The target was the N-glycosylase/DNA lyase OGG1 from Arabidopsis thaliana.

Target sequence: MKRPRPTSQPSISSTVKPPLSPPVTPILKQKLHRTGTPKWFPLKLTHTELTLPLTFPTGQTFRWKKTGAIQYSGTIGPHLVSLRQRPGDDAVSYCVHCSTSPKSAELALLDFLNAEISLAELWSDFSKKDPRFGELARHLRGARVLRQDPLECLIQFLCSSNNNIARITKMVDFVSSLGLHLGDIDGFEFHQFPSLDRLSRVSEEEFRKAGFGYRAKYITGTVNALQAKPGGGNEWLLSLRKVELQEAVAALCTLPGVGPKVAACIALFSLDQHSAIPVDTHVWQIATNYLLPDLAGAKLTPKLHGRVAEAFVSKYGEYAGWAQTLLFIAELPAQKTLLQSFSQPINKLDESAEVNETSCDTLKP

Starting nanobody, numbered sequentially along its chain: QVQLVESGGGLVQPGGSLRLSCAASGFTFSSYEMTWVRQAPGKGPEWIATITTAGDTIYDDSTEGRFTISRDNAKNTLYLQMTSLKPEDTALYYCARQYQSEYGDVTAVDVRGPGTQVTVSS

Folding the sequences together gives this model.
């Protein structure tokens, strides 16, 4: 039925339960447990199901940091975790630095990774539908779509409009600093993402002074709109996981600063809308190269945005957003260099920080 | 036509200072967020700082406190004041106009200058 707030699953249903209020049970305050020397455990995900540099520094999240040569760290709700892939190990390993419990952290991590969705099965299906996908997938295994908290995803992508990854990351670091500090790893501070209430106490002027520009108005306006939702803004966002894509996008577009591209990002990366296609100029070029060659050279318009999304869904089916994500990663300057180098001696291709930062001018034709 | 031209680079000793300028023409300068980027040989571009249309600033951690971005809209000029320069600051420095798209792209800059070389060595 309806999803609970922290690990919430259900949306607001058309089926309304009779108003029989359950007794108010005192909610025990959850303790955070910090570990100075955490142990590493294997995940049930091989490198073909998850490759860290093809998943984290690729523009779907801006809250995960490279904290070592083979390590990425970030937060999921109250949990601070690290992931690593050692050479020679098949499985990804994780450790928990801060959590409400080790078991809840593991469950939250698997949920965040969409671990129940087999990437191997999706890519086999995509490759049957498109042989070019099969060639790309041979070299770019483990590019996974994350399942982020909807509020967290929304605020990150409001920062992303007309922006570069490095600046977005700095802005998202500012927003993150408003939340509870969970720990430091490799010189980076990690925070639980701030609550909607905490966000509401930051003025537009404060965001502008932090260098957000016009995005400050969109963030404060969106926070205010979410606080006005009956039942709460977080529950309203979570309810969009249970509606059809077009309804979810329409609902999101009522929020200040949320247009079709930002709405599709939120839908794909946080609302289980696996057919959502975030169309920007890079995805437009991918589409005209692979799916709609008769439109090469045409200017992207709102009408053509819909045609691009339809072309991806027609080609790849209900998980078209996952196929599009791989094709997008393949067009990043860093990953294009990686692909070109596969016919050459092995080098430092896994230094994704320098190759995943998109310069503003290198993303334009 | 849109044009950005950087100047003010040169050779400087560690601990020294330089002020870079970027002359803009062919567009309404005051309507755009403006950015400094640097690129060392064999490395990818590195974002340094951005200044908004209202004059507010944001910096990469490695240059915050040492570099100051500013603009003079009356002169259509962007500046970067650099102090406490280090050998690792050696790079080609270029200014860039922030891309503007009604579709909200995650974007690189859409116009940049040819850059000005900064070399920090003893």

Every structure and binding outcome described here was predicted by computation rather than measured.

## Step 1: T50Y/I58W

The CDR2 mutations T50Y/I58W ranked far worse than the starting design. The binder's Thr50 had rested against target Arg167, and its Ile58 against target Arg167, Lys170 and Gly211. Two aromatic rings may have crowded this patch, but no reliable pose emerged to confirm it.

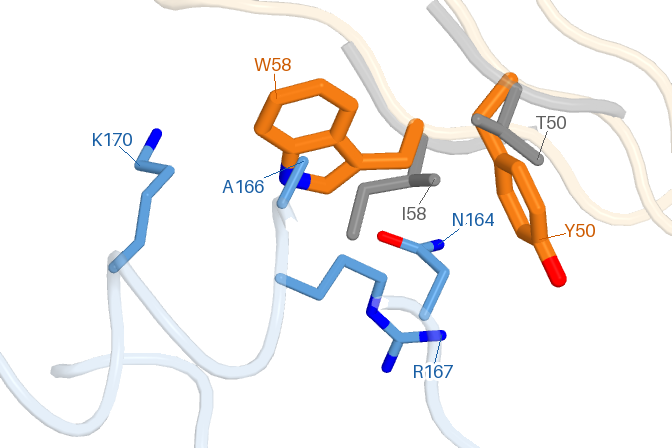
T50Y/I58W near target Asn164, Ala166, Arg167 and Lys170 (blue), with the old binder overlaid on the new pose, old side chains gray and new ones orange. Dashes in these pictures mark polar contacts in a single prediction; the description keeps to bonds found in a majority of the models.

## Step 2: T50Q/I58E

At the same positions, T50Q/I58E also underperformed the start badly in silico, leaving the binder's placement uncertain. Glutamate might seem a natural partner for target Arg167 and Lys170. However, their long carbon stems also offer nonpolar surface, which may have suited the binder's Thr50 and Ile58 better.

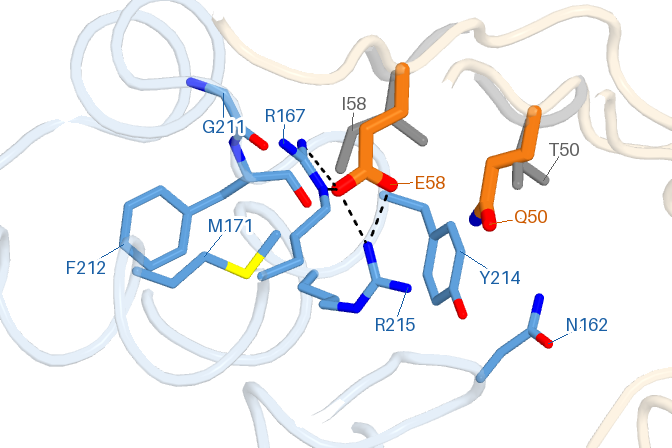
T50Q/I58E near target Arg167, Met171, Gly211 and Arg215, with the old binder overlaid.

## Step 3: E33N/A108K

E33N/A108K ranked far worse than the start, which remained the current lead. In CDR1, Glu33 had formed salt bridges with target Arg167 and Arg215, while CDR3's Ala108 had touched target Leu363. Neutral asparagine cannot form those bridges, a plausible cause, although without a dependable pose the added lysine could not be ruled out.

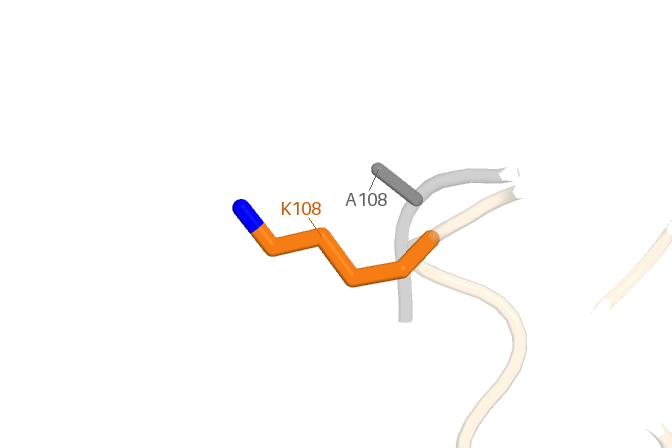
A108K with the old binder overlaid and no target residue close enough to draw.

## Step 4: I58M/A108P

I58M/A108P ranked better than the start and became the current lead. The binder's Met58 kept the contacts with target Lys170 and Gly211 but exchanged Arg167 for Met171, perhaps because a flexible, unbranched hydrophobic chain fitted more easily. Its Pro108 gave up target Leu363 and found no consistent partner, though proline may have stiffened CDR3. Either mutation could have supplied the gain.

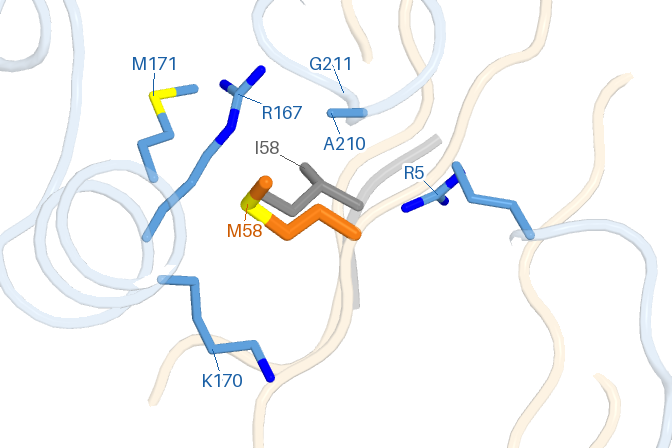
I58M among target Arg167, Lys170, Met171 and Gly211.

## Step 5: Y103G/P108A

With Y103G/P108A, the design ranked far worse than the current lead and could not be placed reliably. Neither Tyr103 nor Pro108 of the binder had held a stable target contact, so lost contacts did not explain the result. Adding glycine while removing proline may have made CDR3 too flexible.

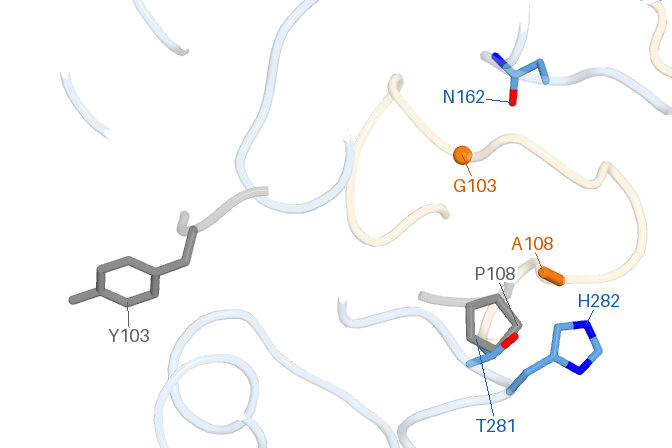
Y103G/P108A near target Asn162, Thr281 and His282, with the old binder overlaid.

## Step 6: Q98I/P108A

Q98I/P108A underperformed the current lead by a wide margin in silico and gave no trustworthy pose. The binder's Gln98 had hydrogen-bonded to the backbone of target Asn162, which an isoleucine side chain cannot do. Because this step and the previous one both included P108A, losing the proline was also a plausible cause.

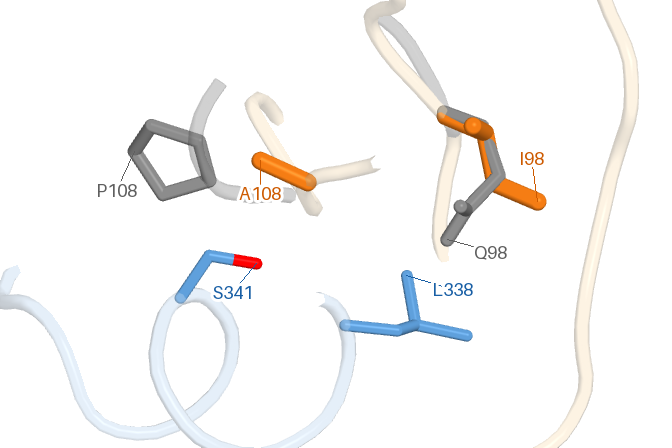
Q98I/P108A near target Leu338 and Ser341, with the old binder overlaid.

## Step 7: Y99G

The single mutation Y99G outperformed the current lead in silico and was carried forward. The binder's Tyr99 had only grazed target Asn162, and Gly99 did the same, so the contacts offered no explanation. Removing a little-used ring, or freeing the backbone at this point, may have helped CDR3 settle.

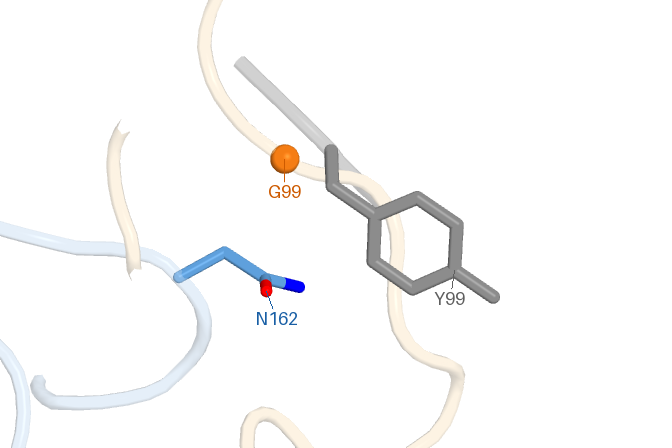
Y99G beside target Asn162.

## Step 8: E33W/V106T/T107Q

E33W/V106T/T107Q ranked far worse than the current lead, with no clear binding mode. The binder's Val106 had merely brushed target Thr362, and its Thr107 target Asn162 and Thr281. Its Glu33 had more to lose, since bulky, neutral tryptophan cannot form salt bridges with target Arg167 and Arg215. That made E33W the likeliest cause, though it was not isolated.

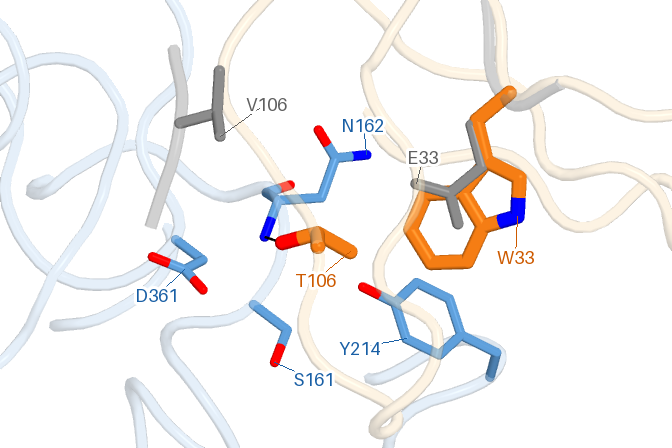
E33W/V106T near target Ser161, Asn162, Tyr214 and Asp361, with the old binder overlaid.

## Step 9: T52Q/D56E/P108Y

The combination T52Q/D56E/P108Y ranked far worse and was dropped. In a shifted pose, the binder's Gln52 retained threonine's packing against target Gly211 and Gly213 and added a hydrogen bond to the Gly211 backbone. Its Tyr108 lay against target Asn162, Asn163 and Asn164, where proline had only skimmed Asn163. Contacts also appeared with target Asp361 and Pro260.

The binder's Glu56, however, stayed against target Arg208 and Lys209 without the salt bridge Asp56 had made to Lys209. Three larger side chains may have displaced the binder, at a cost the added contacts did not repay.

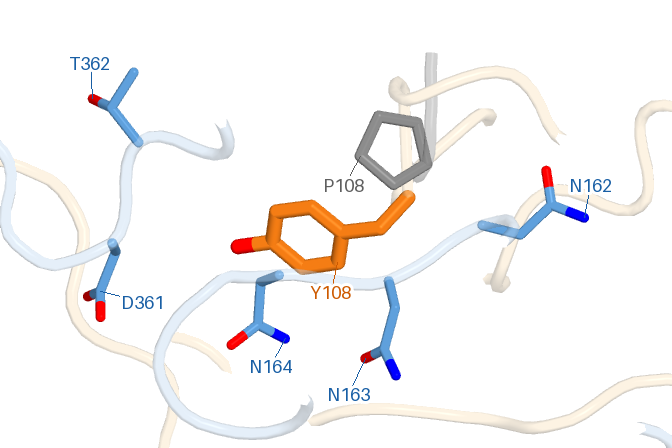
P108Y near target Asn162, Asn163, Asn164, Asp361 and Thr362.

## Step 10: D56S/D105H/T107D

D56S/D105H/T107D underperformed the current lead in silico. The binder's Ser56 hydrogen-bonded to the backbone of target Arg208, but the salt bridge to Lys209 was gone. Its Asp105 had lightly touched target Asp280 and Thr281, whereas His105 packed against target Phe157 and both packed and hydrogen-bonded with Ser160, Lys261 and Pro365. Binder Asp107 only grazed target Thr281.

The pose moved, adding contacts with target Tyr214, Thr358 and Ser359 but breaking the hydrogen bond from the binder's Ser101 backbone to target Asn162. That loss and the missing salt bridge may have outweighed the gains.

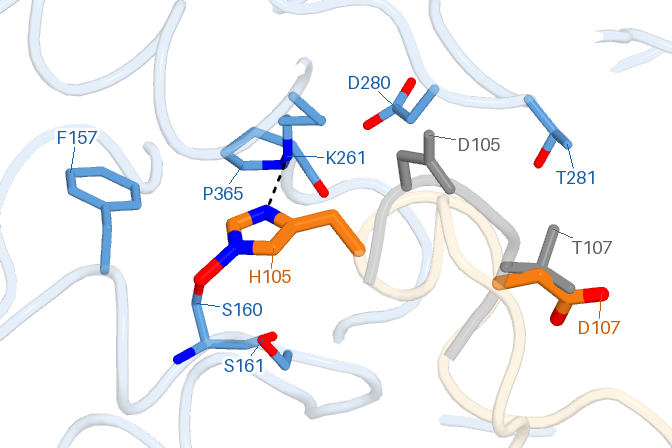
D105H/T107D near target Phe157, Ser160, Lys261, Thr281 and Pro365, with the old binder overlaid.

## Step 11: V106Q/T107E/V109F

V106Q/T107E/V109F ranked better, and all three mutations joined the current lead. The binder's Phe109 packed against target Asn164, where valine had made no lasting contact. Its Gln106 traded a light touch on target Thr362 for others on Gly59, Asn163, Lys261 and Asp280. Its Glu107 left threonine's faint contacts behind and sat near target Asp350, normally an unfavorable pairing of like charges.

As the pose shifted, the binder's Tyr103 gained packing against target His305 and a hydrogen bond to the Thr301 backbone. The two aromatic residues may have provided the advantage, but no single mutation could be credited.

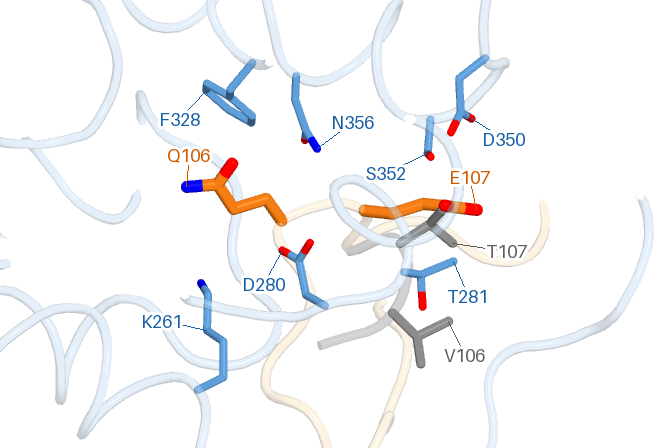
V106Q/T107E near target Lys261, Asp280, Thr281 and Asp350, with the old binder overlaid.

## Step 12: E33Q/F109V

Against the new current lead, E33Q/F109V ranked far worse and yielded no credible pose. Glutamine preserved the approximate shape of the binder's Glu33 but removed the charge that had paired with target Arg167 and Arg215. This suggested that charge mattered, although F109V also removed the ring that had rested on target Asn164.

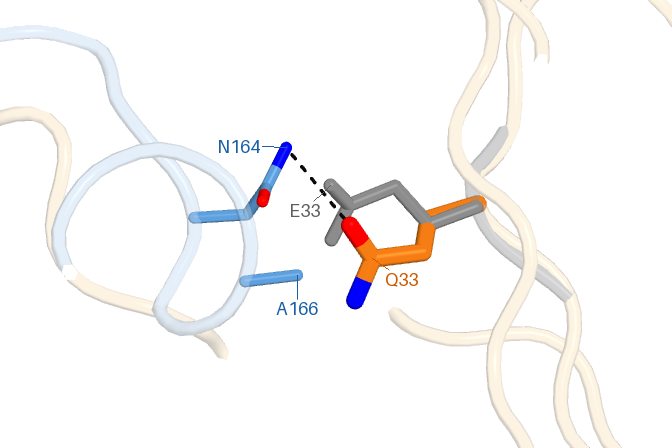
E33Q near target Asn164 and Ala166, with the old binder overlaid.

## Step 13: S101H

S101H ranked about level with the current lead and was not kept. Binder residue 101 hydrogen-bonded to target Asn162 through its backbone both before and after, which probably explained the tolerance. The pose nevertheless changed: contacts formed with target Lys2 and Asn356, while binder Glu64 lost its salt bridge to target Lys170 and binder Tyr103 lost its packing on target Leu300 and its hydrogen bond to Thr301.

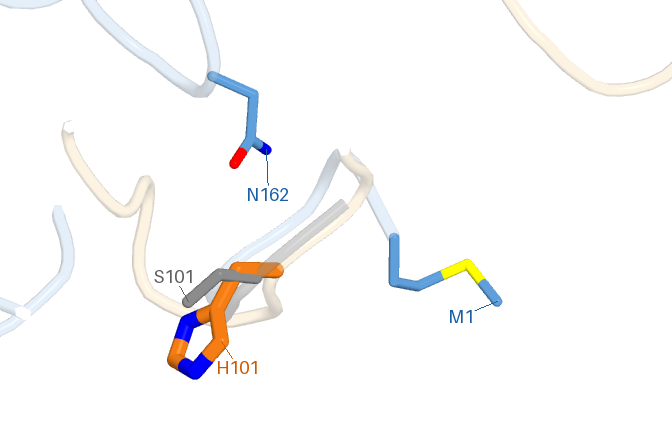
S101H near target Met1 and Asn162.

## Step 14: T52S/F109L

T52S/F109L ranked worse than the current lead. One methyl group smaller than threonine, the binder's Ser52 no longer held against target Gly211 and Gly213. Its Leu109 met target Leu363 instead of Asn164. In the altered pose, the framework also reached target Leu363, but binder Glu46 approached the like-charged target Glu357, and binder Glu64 and Tyr103 lost the same contacts as in the previous step. Because those losses had been tolerated there, the smaller side chains or the charge repulsion seemed likelier causes.

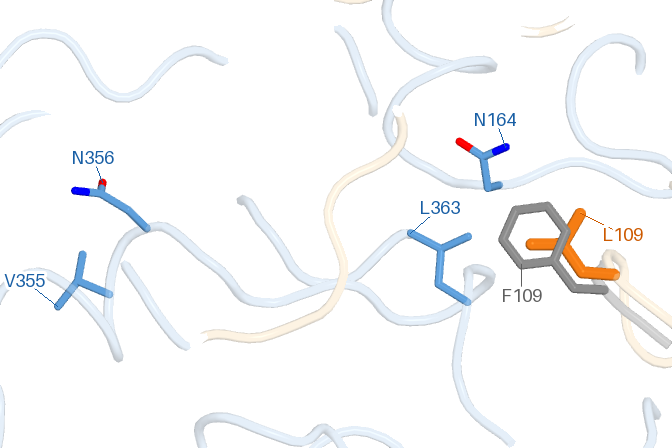
F109L near target Asn164, Val355, Asn356 and Leu363.

## The best design

The design from step 11 was the best overall and ranked far better than the start, with a confidently predicted interface. It carried I58M/Y99G/V106Q/T107E/A108P/V109F.

Final sequence: QVQLVESGGGLVQPGGSLRLSCAASGFTFSSYEMTWVRQAPGKGPEWIATITTAGDTMYDDSTEGRFTISRDNAKNTLYLQMTSLKPEDTALYYCARQGQSEYGDQEPFDVRGPGTQVTVSS

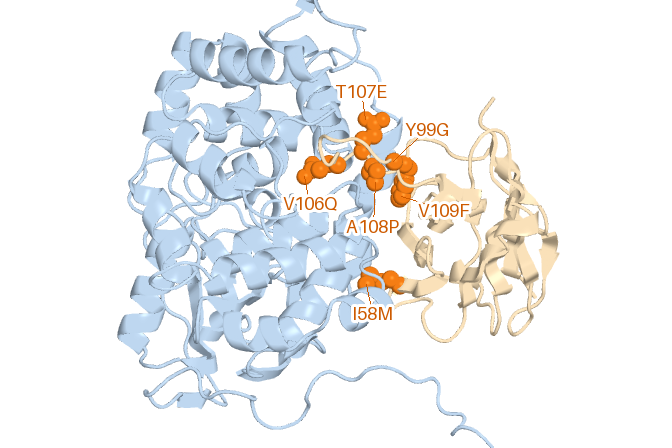
The whole final complex, with the target pale blue, the binder pale orange and side chains that differ from the start shown as orange spheres.

## What the predictions favored

The predictions favored acidic binder residues facing OGG1's basic helical surface. Glu33 paired with target Arg167 and Arg215, Asp56 with target Lys209, and the framework's Asp61 and Glu64, neither of them varied, with target Lys170. Alongside these charges, modest side chains fared best: Thr50 against target Arg167, Thr52 against target Gly211 and Gly213, and hydrophobic Met58 against target Lys170, Met171 and Gly211. The binder's unchanged Trp47 and Tyr59 completed this patch.

In CDR3, the favored design hydrogen-bonded to target Asn162 through Gln98 and the backbones of Ser101 and Asp105, the latter residue also engaging target Thr281. It had glycine at 99, Pro108 against target Asn163 and Asn164, and aromatic rings at 103 and 109, facing the target's Leu300 to His305 stretch and Asn164 respectively.

The predictions argued against neutralizing binder positions 33 or 56, placing two aromatics or two long polar residues at 50 and 58, resizing Thr52, or replacing Gln98, Tyr103, Pro108 or Phe109. Those warnings all came from combined mutations, so the cost of each alone remained uncertain. Variants that added contacts while giving up the salt bridge to target Lys209 still ranked worse.